# Shaping a Minibinder Against Flavodoxin

The target is flavodoxin, a small electron carrier, from an unclassified Vibrio. The site spans two helices and an adjoining loop, mixing nonpolar and charged side chains.

Target sequence: MENVAVFYASDSGSTEKVAALIAQQFSTESHDIADADIEELEEYDLIVLGTPTINDGEIQSDWGYVLQELEDLSLSNTKVAVFGLGDQIDFPDTFVDGMADLANACKDAGATIIGRWPSSGYQYSESRAEDQGEFIGLAIDVDRQADLTQERVIKWTEQLKGALAA

Starting 64-residue binder: QRPPTAAEYKKIFFYVYFNGDDDDGFFENEEALFEAYKEAIEEAGFEVSEETEVYFEEFWSQFR

The two are predicted to dock like this:
């Protein structure tokens, strides 16, 4: 049985609610990164990391505070999946940019990034998290597409479970 | 006015669920969520009907 945990940062609670739904799919708990010791991330087979994008493309501040420490972890035996919340209409040029910073920090720590997600079905213009038609992780928009959120989470977490079993 | 369609009930339920109320973003219990969901239906200009609770129970059951 793989050891899975979900870590998030949230300003308004929306990212926390998505994190809880993801954790439910794995029968595990979600953790606020502000209350976590960053070295705890090394203890899992899969960590799922979530962040909103704030301002004009910035990662949420609690994650920003620990990004350097995250890069310095030893994650070479760890799989990492990221998810990001954004508003594709109000912030179309920086949609879910913050999850790219999480993925890049984990890559620098040696992690294997899993959980790429198709960019079709969204109406943004630019995203640092997108490359060649795929986001590096799950893109969530609870402002414009809240009714798609649960099905996206369920489908994505099933894909993650498949990747763990391979 | 008319009641929402199935798709409109779904949009309203999940919008309310993920966005929460303005003060703390979290609902204390199922009853608080249901009241917020009913308020959102009325604010969108729809009629609350017998189907309102039926659709709520359908969507909420996915979290238990």

Initially, the binder's first helix supplies most contacts, with F18 lying among target K17, V18, L21, V142 and T149. All structures and binding effects here are computed rather than measured, reflecting how a prediction model judges the interface.

Each mutant is built from and compared with the reference, the best design so far. Residues belong to the binder unless marked as the target's.

## The third helix

F63 rests against target L21. What does F63L do?

Result: Computed binding goes up, and this mutant becomes the reference. L63 keeps the contact and adds a backbone hydrogen bond to target Q24, while the Q62 backbone bonds to target Q150. The smaller side chain may let the helix end settle closer.

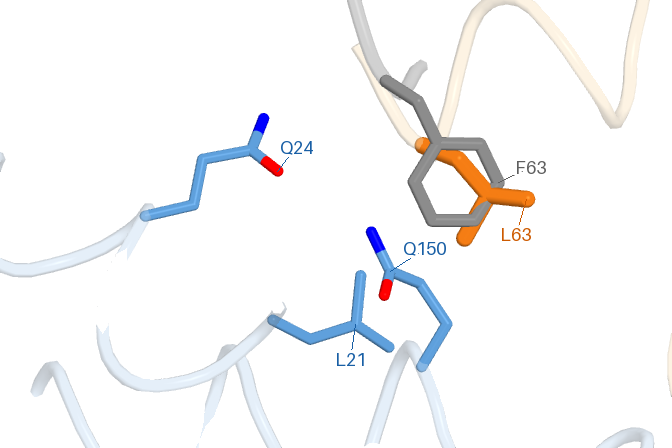
F63L beside target L21, Q24 and Q150, with the old side chain gray, the new one orange and target residues blue. Each close-up shows one of several predicted models, with close polar atoms joined by dashes; the discussion ignores those that don't recur across predictions.

## The loop after the first helix

F27 has no lasting contact with the target. How does F27L fare?

Result: It scores level with the reference and is set aside. L27 grazes target K17 and A20, and the G20 backbone bonds to target K17, apparently to little benefit.

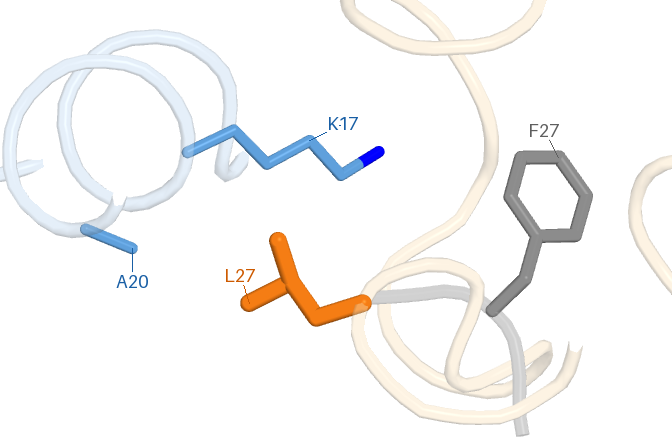
F27L near target K17 and A20, with the old binder overlaid on the new pose.

F26 leans on target K17. What follows from F26L?

Result: Computed binding holds steady, and F26 stays. Leucine loses the contact, suggesting that it contributes little.

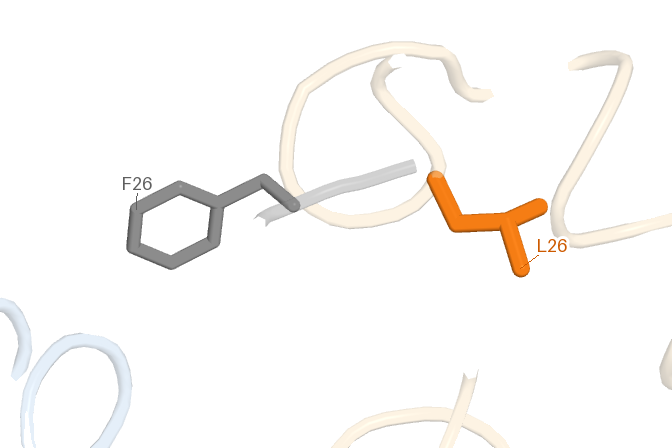
F26L, with the old binder overlaid on the new pose and no target residue close enough to draw.

D24 brushes target E16. Does removing its charge with D24N matter?

Result: The calculation has no clear preference, so the reference stands. N24 loses that faint contact, and any repulsion between the two acids was probably minor.

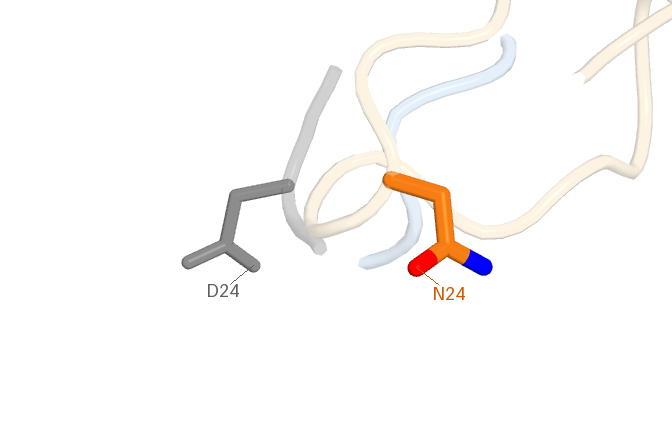
D24N, with the old binder overlaid on the new pose and no target residue in range.

## The first helix and its neighbors

Y17 lies against target K17 and bonds to it through the backbone, while F27 makes no regular contact. What happens with Y17F and F27L together?

Result: The pair is expected to enhance affinity, and both are carried forward. F17 keeps the backbone bond, and both new side chains meet target L21. The G20 backbone bonds to target K17 and L63 reaches target Q150, while Y15 leaves target D143. Since F27L alone is neutral, removing the hydroxyl probably matters, perhaps allowing a nonpolar cluster around target L21.

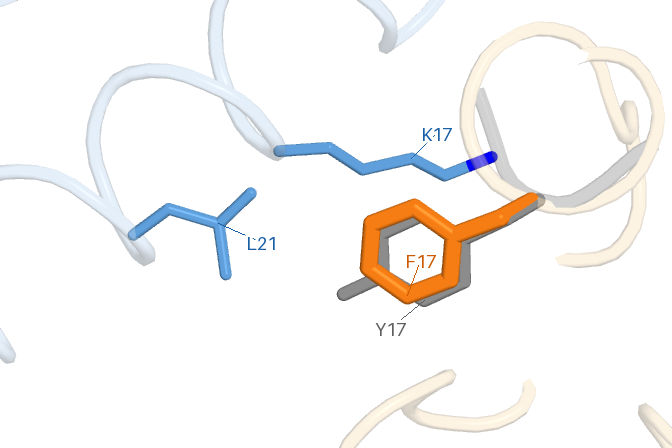
Y17F beside target K17 and L21.

N19 hydrogen-bonds to the backbone of target V142. How does N19L compare?

Result: It scores below the reference and is dropped. L19 touches target V142 and D143, but its side chain cannot hydrogen-bond, and the added packing seems a poor substitute.

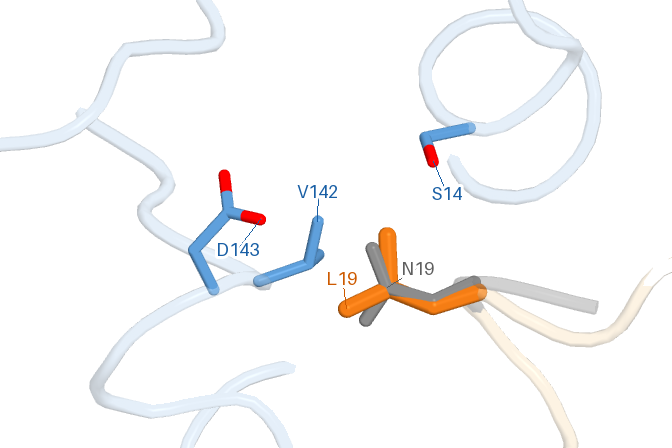
N19L with target S14, V142 and D143.

G20 bonds through its backbone to target K17. What is the effect of G20W?

Result: The calculation favors it, and W20 joins the reference. The same bond persists and the ring gains no consistent target contact, so the contacts leave this improvement unexplained.

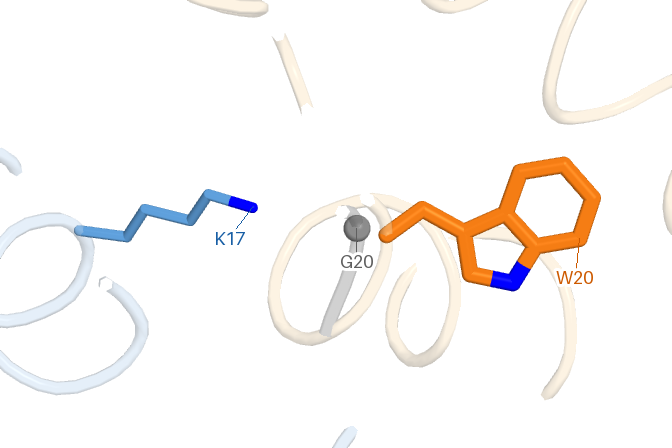
G20W beside target K17.

E30 and Y37, in the second helix, lie off the interface. What do E30D and Y37F do together?

Result: Predicted affinity is essentially unchanged, and neither is kept. Both new side chains also stay clear of the target.

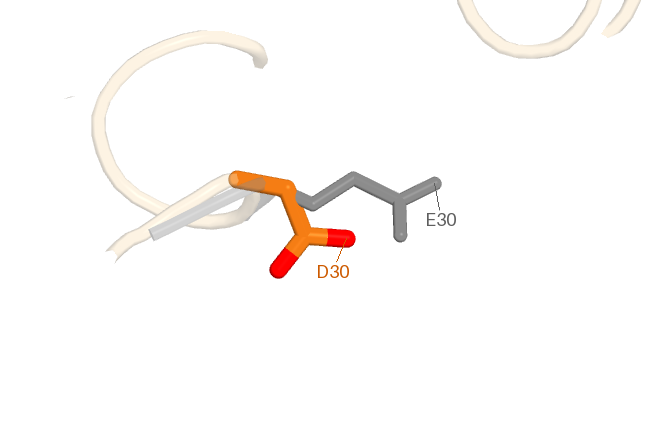
E30D, with no target residue near enough to show.

F17 contacts target L21 and makes a backbone bond to target K17. What happens with F17Y?

Result: Computed binding goes down sharply, so F17 stays. The backbone bond survives, but residues 17 and 27 both lose target L21, and D22 loses a salt bridge to target K17. This mutant isolates the hydroxyl, which likely suits the nonpolar cluster poorly.

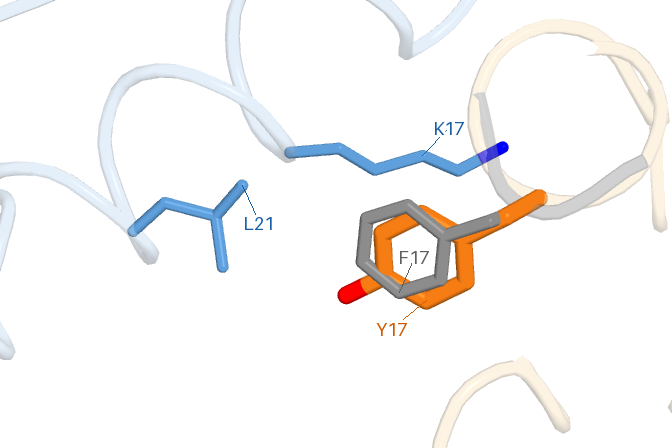
F17Y beside target K17 and L21.

## The loop and the C-terminal region

E28 sits in the loop without engaging the target. Does the charge reversal E28K register?

Result: The mutant scores about even and is not adopted. K28 finds no target partner either, which may explain why its charge matters little.

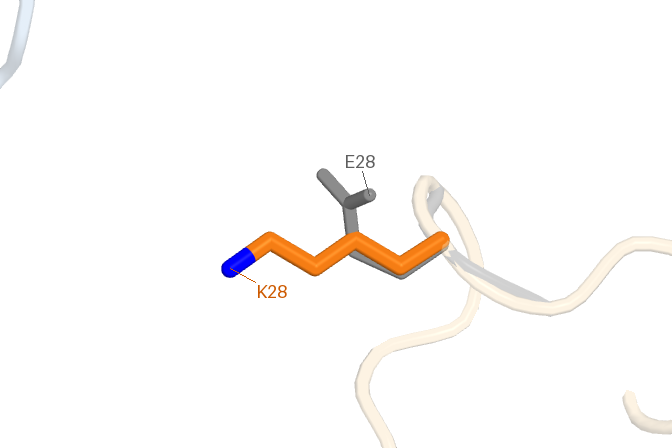
E28K, with no target residue in drawing range.

D22 forms a salt bridge with target K17, and the terminal R64 skims target Q24. How does D22A with R64F fare?

Result: This pair is expected to reduce affinity and is discarded. F64 contacts target L21 and Q24, with a backbone bond to the latter, and F26 meets target K17. However, the salt bridge disappears, and F17 and L27 lose target L21. The lost charge, competition for target L21, or both could be responsible.

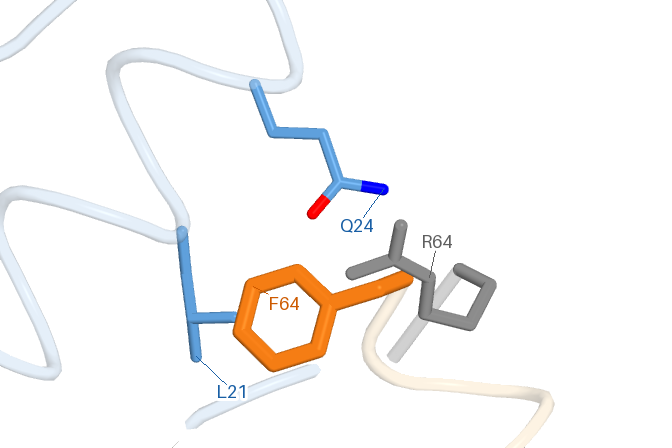
R64F beside target L21 and Q24.

V54, in the third helix, has no stable target contact. What does V54I change?

Result: Computed binding hardly moves, and V54 remains. The extra methylene brings no new contact with the target.

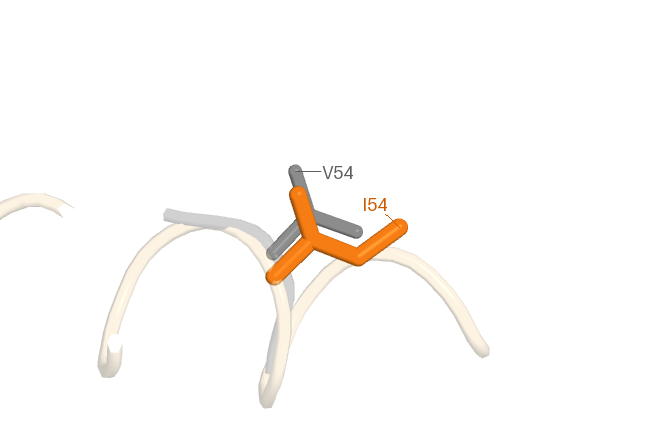
V54I, with no target residue close enough to appear.

In the current reference, D24 is free of the target. What about D24E?

Result: No real change in affinity is predicted, leaving the reference intact. The longer acid still finds no target partner.

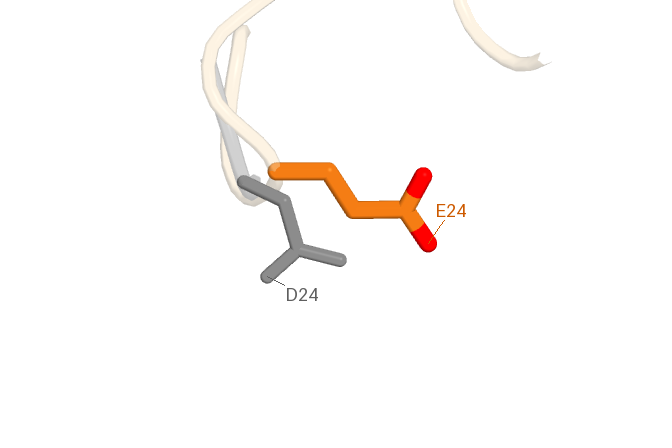
D24E, with no target residue nearby to draw.

## The first and second helices

K10 touches target D147 and forms a salt bridge with target E151. F18 nestles among target K17, V18, L21, V142 and T149, its backbone bonded to target S14. What follows from K10H with F18T?

Result: The calculation strongly disfavors the pair, which is rejected. The binder can no longer be placed reliably on the target. Small, polar threonine probably leaves the nonpolar patch unfilled, and mostly neutral histidine would weaken the salt bridge, but their effects cannot be separated.

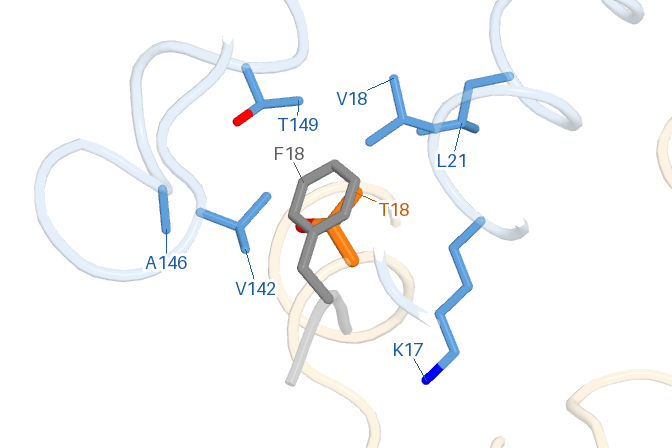
F18T with target K17, V18, L21, V142, A146 and T149.

Y37 lies outside the contact surface. What does Y37F do alone?

Result: It roughly ties with the reference and is left out. F37 also makes no lasting target contact, so this hydroxyl seems unimportant to the interface.

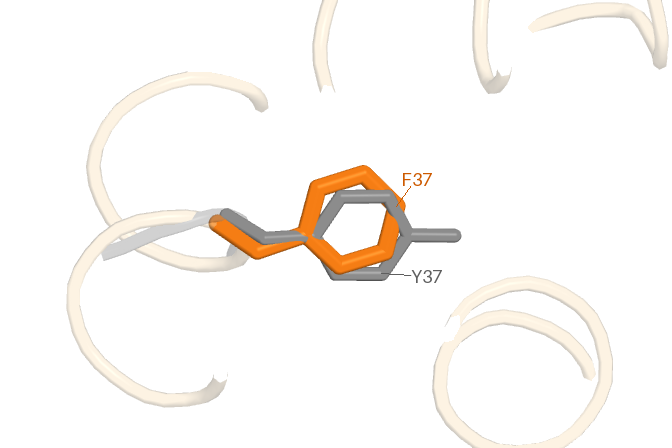
Y37F, with no target residue within drawing distance.

E30 likewise has no target partner. How does E30D fare alone?

Result: Computed binding stays about the same, and E30 is retained. The shorter acid remains off the interface, consistent with the earlier double mutant.

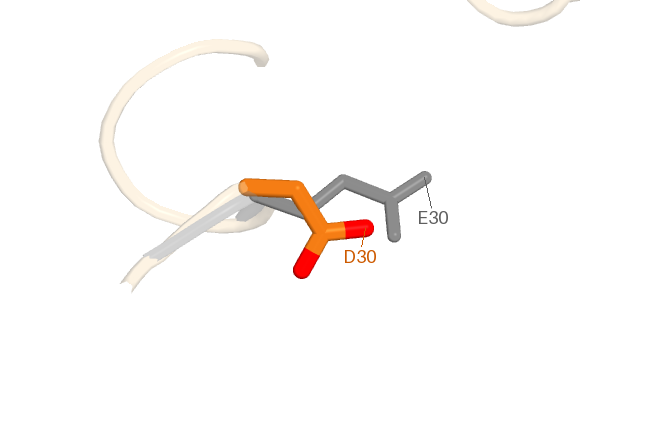
E30D, with no target residue close enough to include.

## The C-terminal tip

R64 makes only glancing contact with target Q24. What is the effect of R64Q?

Result: The mutation is neither favored nor disfavored, so R64 stays. Glutamine touches target Q24 just as lightly, suggesting that the positive charge adds little.

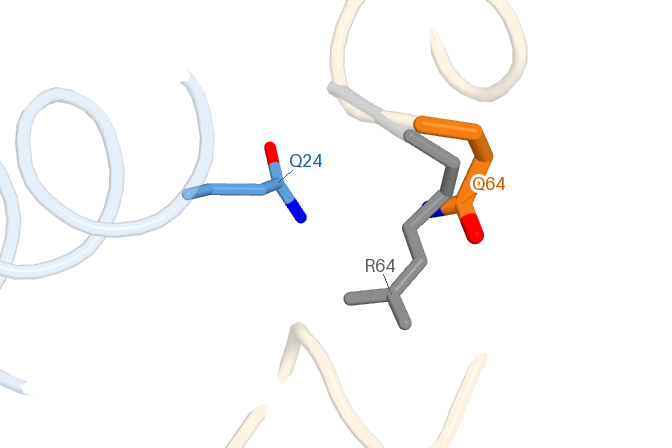
R64Q near target Q24.

L63 sits against target L21 and Q150, with a backbone bond to target Q24. How does L63Y compare?

Result: It scores far below the reference and is not kept. Y63 retains the bond and target L21 but loses target Q150, while L27 loses target L21. Leucine also outscores phenylalanine here, so an aromatic ring may be too bulky.

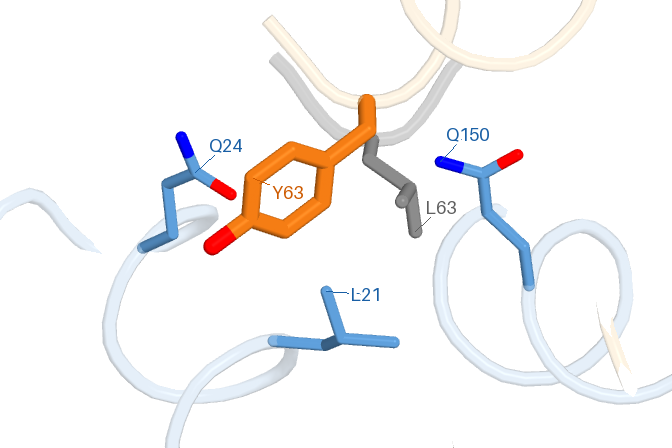
L63Y beside target L21, Q24 and Q150.

## The whole interface

The best design carries Y17F, G20W, F27L and F63L. It scores far above the start, and its interface is predicted with confidence.

Its sequence: QRPPTAAEYKKIFFYVFFNWDDDDGFLENEEALFEAYKEAIEEAGFEVSEETEVYFEEFWSQLR

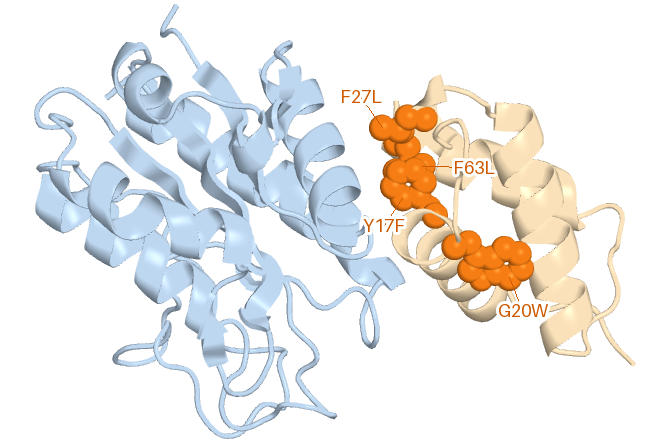
The final complex, with the target pale blue, the binder pale orange and side chains that differ from the start as orange spheres.

The predictions favor a binder that surrounds target L21 with nonpolar side chains: phenylalanine at 17 and 18, and leucine at 27 and 63. F18 reaches furthest across the patch, though it is never mutated alone, and L27 features in a gain only alongside F17. Tryptophan is preferred to glycine at 20 for unclear reasons.

Around this core, the modelled interface places F14 against target A146, D147 and Q150, and pairs K10 and K11 with target E151 and D147, respectively. It uses an acid at 22 for target K17 and a hydrogen-bonding side chain at 19 for the backbone of target V142. Binder backbone bonds to target S14, K17, Q24 and Q150 complete the rim.

The mutations tried at 24, 26, 28, 30, 37 and 54 make little computed difference. The predictions argue against tyrosine at 17 or 63, leucine at 19, and the combinations K10H with F18T and D22A with R64F.